A protein surface that mixes helices with strands poses a problem of chemical matching. A binder must cover nonpolar groups without crowding them, and replace the hydrogen bonds that polar groups give up when water is displaced. Here the surface belonged to a HAD hydrolase family protein from the Terrabacteria group, and the binder was an 86-residue miniprotein. All structures and binding effects below were predicted by computation, and none is an experimental finding.

Target sequence: MSQLKLHNPGRVALLATDVDGVLTDGGMYFGPHGQAMKRFDVKDGYGLKMLQRSGVPVAWITADDSAITRARAEALRIDVVRNGVAEKLEALIQVARQLDCGMDAVVYMGDDLNDLPVCGKVGSFVAVADAVEQVHRVADAVTSAPGGYGAVRQVCEAIIEHNRRFG

Starting binder sequence: MVRARRRGDRVEFEVTPDELERILDGLGEFGGNVMIAAVEDDEDDDDSFIIVMPLAFFERLRRELRQPDSEVRLNGVTLRLADDDR

The two are predicted to dock like this:
């Protein structure tokens, strides 16, 4: 059972995540012909599906615009995807508005400096275990698993448990 | 049917977008990691993807799903590890 505690004052109504360094391990991998590859943990995918079935939509907000990321999102039927994003907080506010969701009902997962503007603007900002130190210092919670090694699964389970307390 | 190829301690296979969705959905219950690459063909609008997983993960799936030697079936997609070439 995850011991991750969320700080949202009520039900969580949206999970938003970065992709690289959160759903992936952030590594650069290349196949035999030089093609770029990303490494995912399949447990995260299952966690996202469980969360969606519990009634919580998922958004991905990422600077990445690769075919790999789009294909993974499509396979998981991610509710909202924002690719090629430079300003993560602005994009997140737009997504929350699109979903009629208050920012205090958002959980956001990040790992690096471009996630910092979101901190303090959502109900819970969750850092992955291997996030950069600056993100750790300001995060509301930290996963025990690194990005791409089940961190997203842990947060999905924590949201489901958190929401049980609010009926 | 998708032919998987062993390369040392990993297994590689090329899949369509639909096969990718089915495979990744089926893998979610088992845990483990995969690497995914997009394969783009300038003259072909049929995108495909390469999935790479550890051989140990493939073999664990085969055992847990009680599949015949060299096969793993996930959500209607059969992954068959290629026999040795002659």
């Amino acid at each position: 059972m995850s011991q991750l505690k969320l700080h949202n004052p009520g039900r969580v109504a949206l999970l938003a995540t970065d992709v690289d360094g959160v759903l992936t391990d952030g590594g650069m991998y290349f196949g035999p012909h030089g093609q770029a590859m990303k490494r995912f943990d399949v447990k995260d995918g299952y966690g996202l599906k469980m969360l969606q079935r519990s009634g919580v939509p998922v958004a991905w907000i990422t600077a990445d615009d690769s075919a790999i990321t789009r294909a993974r999102a499509e396979a998981l039927r991610i509710d909202v995807v924002r690719n090629g994003v430079a300003e993560k907080l602005e994009a997140l506010i737009q997504v929350a508005r699109q979903l009629d969701c208050g920012m205090d009902a958002v959980v956001y997962m990040g790992d690096d400096l471009n996630d910092l503007p979101v901190c303090g603007k959502v109900g819970s900002f969750v850092a992955v275990a291997d996030a950069v130190e600056q993100v750790h210092r300001v995060a509301d919670a930290v996963t025990s698993a690194p990005g791409g090694y089940g961190a997203v699964r842990q947060v999905c389970e924590a949201i489901i448990e958190h929401n049980r307390r609010f009926g | 049917m998708v032919r998987a190829r062993r390369r040392g301690d990993r297994v590689e296979f090329e899949v369509t977008p639909d096969e990718l969705e089915r495979i990744l959905d089926g893998l979610g219950e088992f845990g483990g990691n995969v690497m995914i690459a997009a394969v783009e063909d300038d003259e072909d609008d049929d995108d495909s993807f390469i999935i790479v997983m550890p051989l140990a993960f493939f073999e664990r799936l085969r055992r847990e799903l009680r599949q015949p030697d060299s096969e793993v079936r996930l959500n209607g997609v059969t992954l068959r590890l290629a026999d040795d070439d002659r």

The starting design could not be placed reliably on the target. A script chose changes to the binder, and each mutant was built from, and compared with, the current lead, the best design up to that point.

As a result of p.Leu20Met+p.Asn33Pro+p.Ala37Gly, predicted affinity rose greatly, and this mutant became the current lead. Met20, in the binder's first helix, lay against target Ala71. In the binder's third strand, Pro33 grazed target Arg39, Phe40 and Asp41, while Gly37 grazed target Ala36, Met37 and Ile68. Flexible methionine may have fitted the helical surface, proline may have restrained the backbone, and glycine may have made room, but their contributions could not be separated.

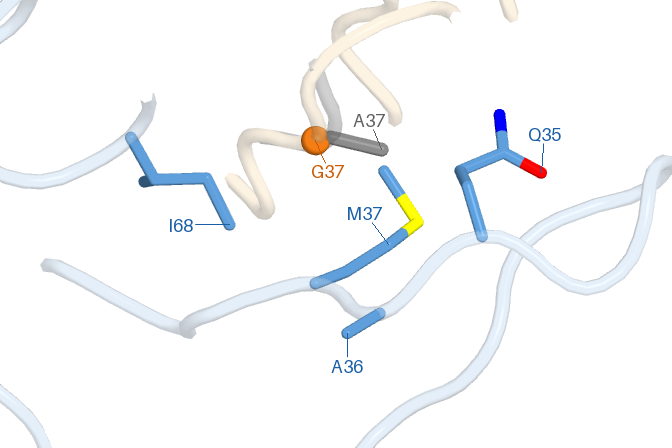
The p.Ala37Gly change near target Gln35, Ala36, Met37 and Ile68, with the old side chain gray, the new one orange and target residues blue. Dashes in these pictures mark polar contacts in a single prediction; the description keeps to bonds found in a majority of the models.

For the p.Glu29Pro mutant, predicted binding improved, and the change was carried forward. Position 29, in the binder's first helix, rested against target Tyr46 both before and after. Proline offers a compact nonpolar ring in place of a flexible, charged side chain, which plausibly made it a better neighbor for an aromatic residue.

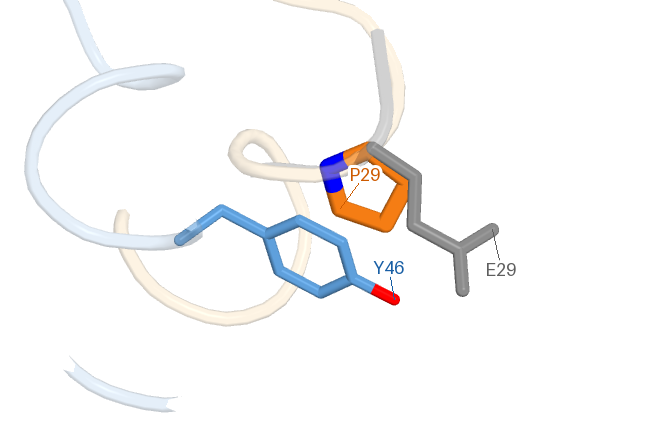
The p.Glu29Pro change beside target Tyr46.

The verdict on p.Met35Leu+p.Asp42Pro+p.Phe49Tyr was an equivalent binder in the model, so the current lead stayed. Like methionine, Leu35 lay across target Tyr29, Met37 and Arg39. Tyr49, in the binder's fourth strand, kept the contact with target Ala71, and loop position 42 made no lasting contact with either side chain. Binder Val34 newly met target Phe40, without evident net benefit.

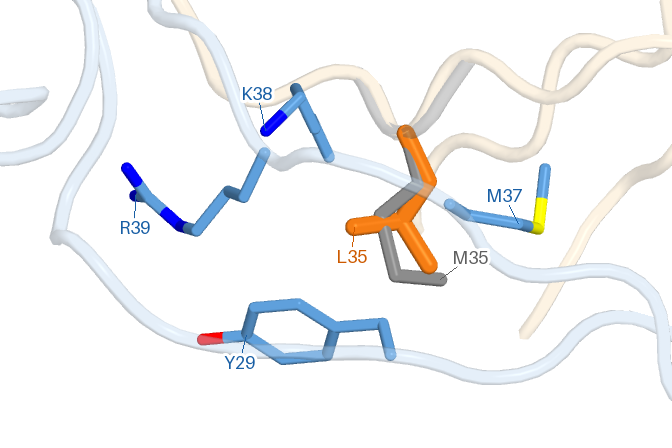
The p.Met35Leu change with target Tyr29, Met37, Lys38 and Arg39.

With p.Met35Glu+p.Ile50Leu+p.Leu61Val, the binder was predicted to bind more avidly, and it became the current lead. Glu35 kept methionine's neighbors, target Tyr29, Met37 and Arg39. In the fourth strand, Leu50 still touched target Pro32 but exchanged target Gln35 for Met37, a more nonpolar partner. Position 61, in the second helix, remained out of steady contact. Binder Val34 and Phe57 also gained contacts with target Phe40 and Val42, respectively. Better nonpolar packing may explain the gain, though no single change could be credited.

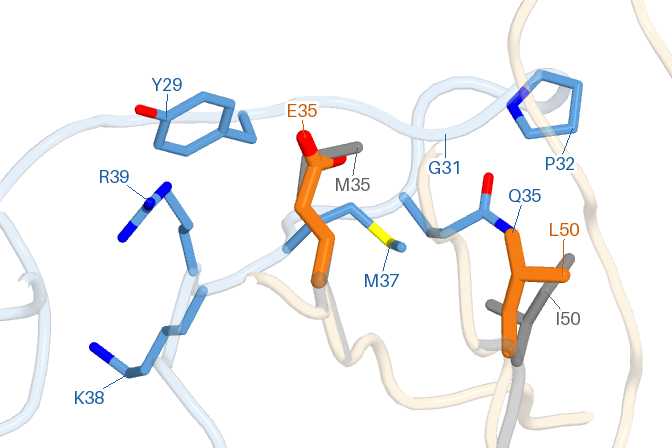
The p.Met35Glu and p.Ile50Leu changes near target Tyr29, Pro32, Gln35, Met37 and Arg39.

Against the target, p.Leu24Asn+p.Asp25Lys+p.Glu40Leu performed far worse than the current lead in the prediction, and its position became uncertain. In the lead's first helix, Leu24 lay along target Arg72 and Asp25 formed a salt bridge with target Lys49, whereas loop residue Glu40 had no regular partner. Shrinking the leucine to a polar residue and facing one lysine with another were both plausible causes.

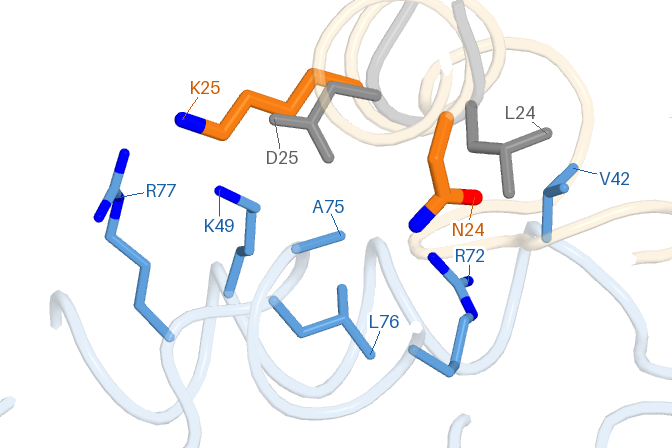
The p.Asp25Lys and p.Leu24Asn changes, laid onto the earlier design's pose, near target Lys49, Arg72 and Ala75.

As a result of p.Glu21Gln+p.Pro33Ile+p.Glu40Ile, predicted affinity fell, and the mutant was set aside. Neutral Gln21 still touched target Ala75 but lacked glutamate's salt bridge to target Arg77. Ile33 reached beyond target Arg39 to Asp41 and Tyr149, while position 40 stayed unengaged. Binder Glu35 gained a salt bridge to target Arg39 but left target Tyr29, and binder Arg10 came close to the like charge of that arginine. Binder Val34 and Phe57 lost their packing with target Phe40 and Val42. The new contacts apparently did not repay these losses.

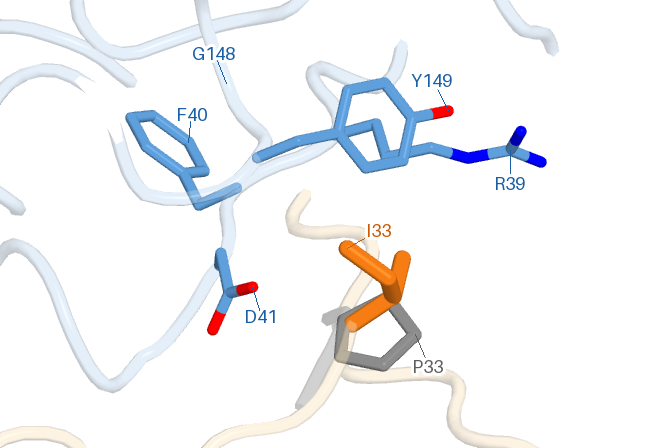
The p.Pro33Ile change with target Arg39, Phe40, Asp41 and Tyr149.

For the p.Pro33His mutant, predicted binding deteriorated, and proline was retained. Histidine kept the contact with target Arg39 and added a hydrogen bond to it. Binder Met20 also reached target Ala75, and binder Glu21 paired with target Lys49. However, binder Val34 lost its packing with target Phe40, as it had in the Ile33 mutant. This suggested that proline mattered by setting the local shape of the strand.

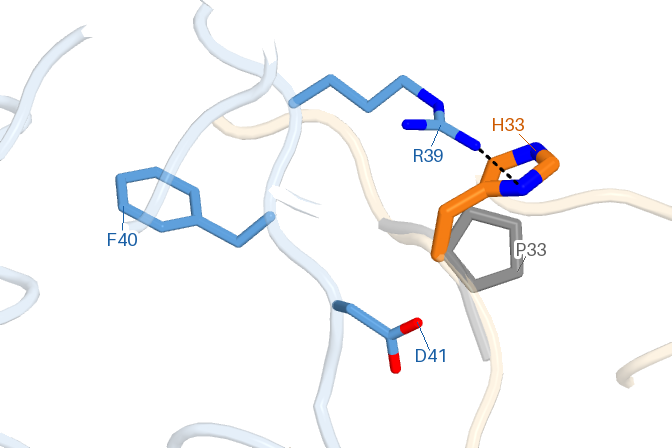
The p.Pro33His change with target Arg39, Phe40 and Asp41.

The verdict on p.Asp25Glu+p.Pro33Gln+p.Gly37Ala was a severely impaired binder in the model, with no dependable placement, and it was discarded. Glu25 preserved the charge that had paired with target Lys49, though on a longer arm. Gln33 removed the proline beside target Arg39, and Ala37 restored a methyl group where glycine had skimmed target Ala36, Met37 and Ile68. Since two of the first mutant's changes were displaced together, the loss could not be assigned to glutamate.

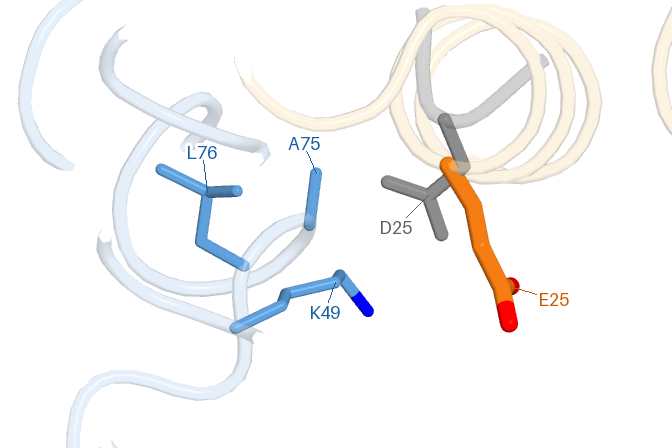
The p.Asp25Glu change, laid onto the earlier design's pose, near target Lys49, Ala75 and Leu76.

With p.Glu12Gln, the binder was expected to bind about as before, and the current lead was kept. Glu12, in the binder's second strand, had rested against target Pro32, which glutamine only brushed. Neither the charge nor the closeness of this contact seemed to matter much, consistent with proline offering no charged partner.

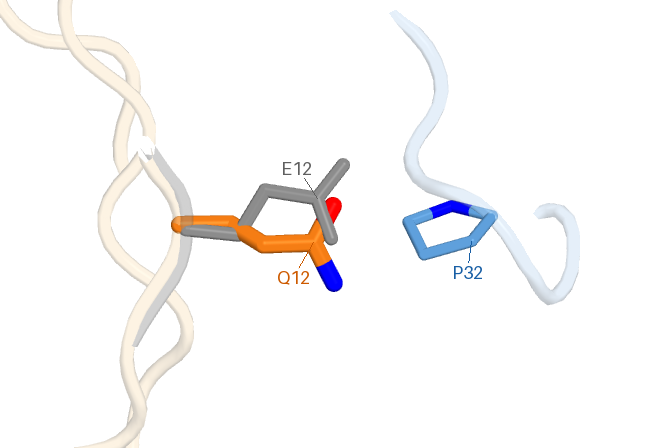
The p.Glu12Gln change beside target Pro32.

Against the target, p.Arg10Ile+p.Asp25Gln+p.Ile36Val was predicted to perform far worse than the current lead. Position 10, in the second strand, had no persistent contact before or after. Gln25 lost the salt bridge and made only glancing contact with target Lys49 and Ala75. Val36, in the third strand, kept isoleucine's backbone hydrogen bond to target Lys38 and its contacts with target Phe40 and Ile68. The missing charge pair was the most visible defect, although the smaller valine may also have filled its space less well.

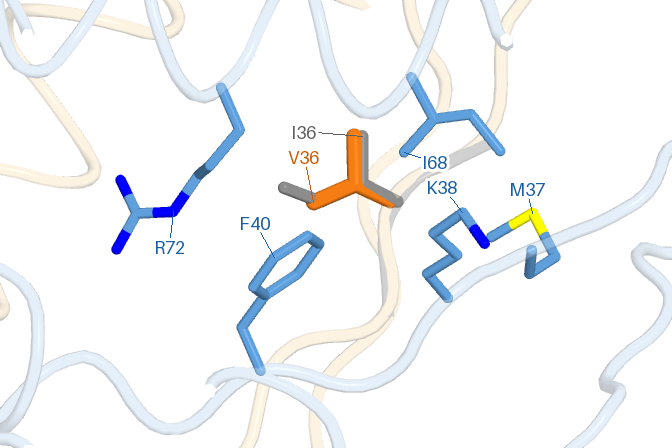
The p.Ile36Val change with target Lys38, Phe40, Ile68 and Arg72.

As a result of p.Glu21Asp+p.Asp25Leu+p.Val52Thr, predicted affinity declined, and none of these changes was kept. Asp21 still met target Ala75 but no longer paired with target Arg77, perhaps being too short. Leu25 lay against target Lys49 without a salt bridge, and polar Thr52, in the fourth strand, loosened valine's contact with target Met37. Binder Leu24 gained contact with target Val42 as binder Phe57 lost it. The loss was milder than with Gln25, possibly because leucine still covered the lysine's hydrocarbon stem, though the accompanying changes differed.

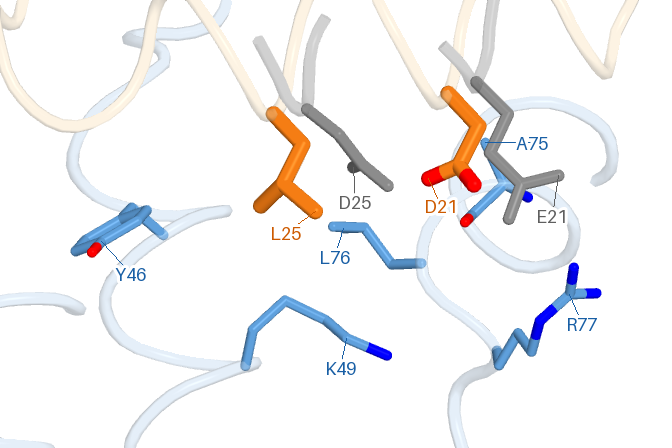
The p.Asp25Leu and p.Glu21Asp changes near target Lys49, Ala75 and Arg77.

For the p.Ile36Trp mutant, predicted binding deteriorated sharply, and isoleucine stayed. Tryptophan preserved the backbone hydrogen bond to target Lys38 and the contact with target Phe40, but met target Arg72 instead of Ile68. Packing was also lost between binder Val34 and target Phe40, binder Glu35 and target Met37, and binder Phe57 and target Val42. The indole ring was probably too bulky for this space and disturbed the surrounding interface.

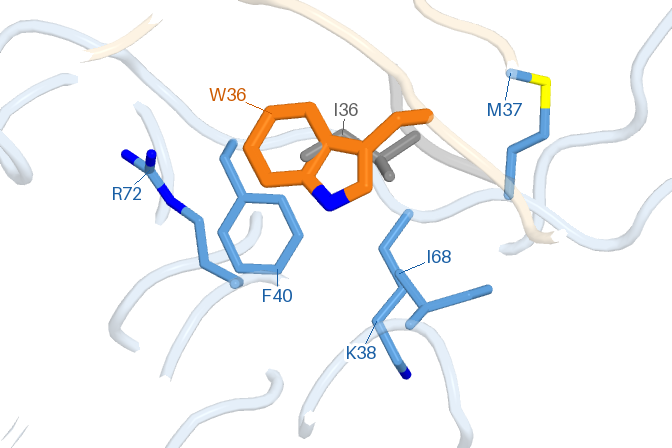
The p.Ile36Trp change with target Lys38, Phe40, Ile68 and Arg72.

The verdict on p.Glu35Leu+p.Asp44Ala+p.Phe49Tyr was a binder predicted to match the current lead, which remained in place. Leu35 retained target Tyr29, Met37 and Arg39 as neighbors, and loop position 44 stayed clear of regular contact. Tyr49 kept target Ala71 but gave up target Ala67. Methionine, leucine and glutamate had all occupied position 35 with the same partners, suggesting that its charge was not decisive.

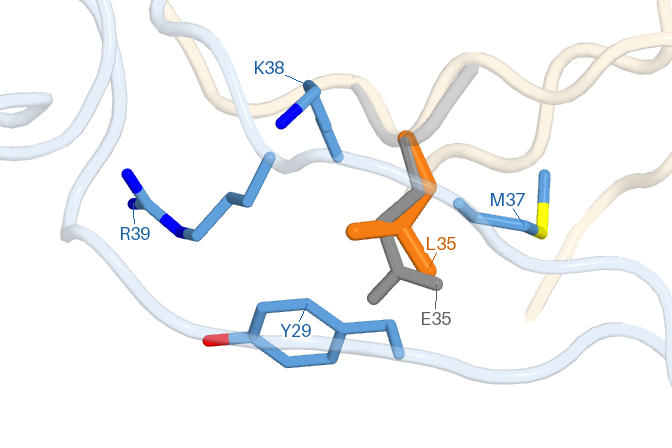
The p.Glu35Leu change with target Tyr29, Met37, Lys38 and Arg39.

With p.Leu24Gln+p.Ile36Glu+p.Gly37Val, the binder was expected to bind far less avidly, and the mutant was dropped. No reliable complex emerged. Judged from the current lead, Gln24 replaced the nonpolar contact along target Arg72, Glu36 brought a charge between target Phe40 and Ile68, and Val37 added branched bulk near target Ala36 and Met37. Any of these could have spoiled the fit.

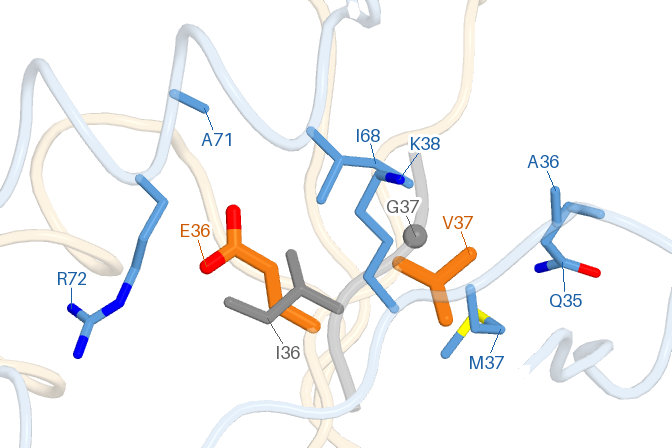
The p.Ile36Glu and p.Gly37Val changes, laid onto the earlier design's pose, near target Ala36, Met37, Lys38 and Ile68.

Against the target, p.Leu27Glu+p.Ile36Gly+p.Glu40Pro fared far worse than the current lead in the model, and its placement was unresolved. Leu27, in the first helix, had covered target Val42, a poor partner for a carboxylate. Gly36 removed the side chain that had met target Phe40 and Ile68, and Pro40 constrained a loop outside the steady contacts. Lost nonpolar packing was a likely, though unisolated, cause.

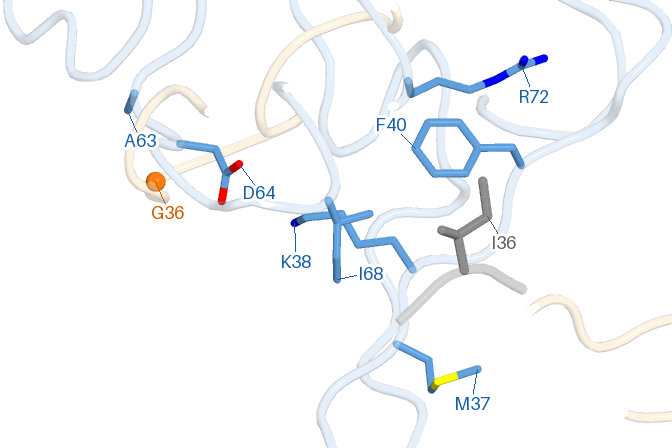
The p.Ile36Gly change, laid onto the earlier design's pose, near target Lys38, Phe40 and Ile68.

As a result of p.Leu27Met, predicted affinity was neither appreciably gained nor lost, and leucine was kept. Methionine touched target Val42 more lightly, but binder Leu24 now met that valine, binder Met20 reached target Ala75, and binder Glu21 formed a salt bridge with target Lys49. These adjustments may have offset the looser fit.

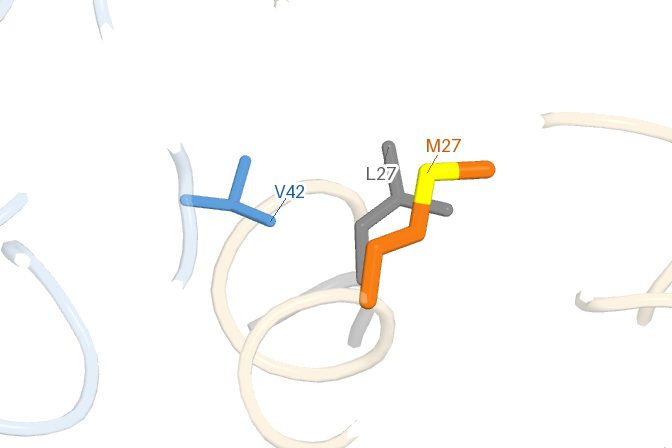
The p.Leu27Met change beside target Val42.

The best design overall was therefore p.Leu20Met+p.Glu29Pro+p.Asn33Pro+p.Met35Glu+p.Ala37Gly+p.Ile50Leu+p.Leu61Val. It had a confidently modelled interface and was predicted to bind far better than the starting design.

Final binder sequence: MVRARRRGDRVEFEVTPDEMERILDGLGPFGGPVEIGAVEDDEDDDDSFLIVMPLAFFERVRRELRQPDSEVRLNGVTLRLADDDR

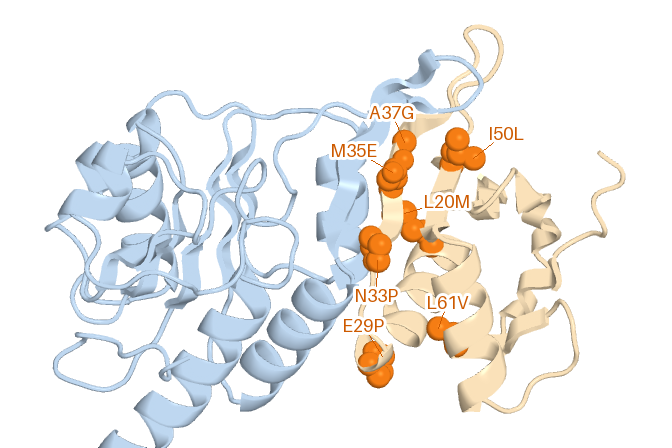
The final complex, with the target pale blue, the binder pale orange and side chains that differ from the start as orange spheres.

The predictions favored a binder that paired its third strand with a target strand. Binder Val34 and Ile36 made backbone hydrogen bonds to target Phe40 and Lys38, extended by binder Gly32 bonding to target Asp41 and Val42. Position 36 was best served by isoleucine, lying against target Phe40 and Ile68. Proline was preferred at 33, and glycine at 37 accompanied every improvement, whereas 35 accepted either a nonpolar or an acidic side chain.

Along the first helix, the predictions favored nonpolar residues at 20, 24 and 27 against target Ala71, Arg72 and Val42, and proline at 29 against target Tyr46. Glu21 and Asp25 supplied negative charge for target Arg77 and Lys49. Binder Phe49, Leu50, Val52 and Phe57 completed the nonpolar cover over target Ala67, Ala71, Pro32, Met37 and Val42.

The clearest changes to avoid, by these predictions, were tryptophan at 36 and histidine at 33, each tested alone. Evidence from combined changes also argued against removing the acidic residues at 21 and 25, placing polar groups at 24, 27 or 36, shrinking 36, or enlarging 37.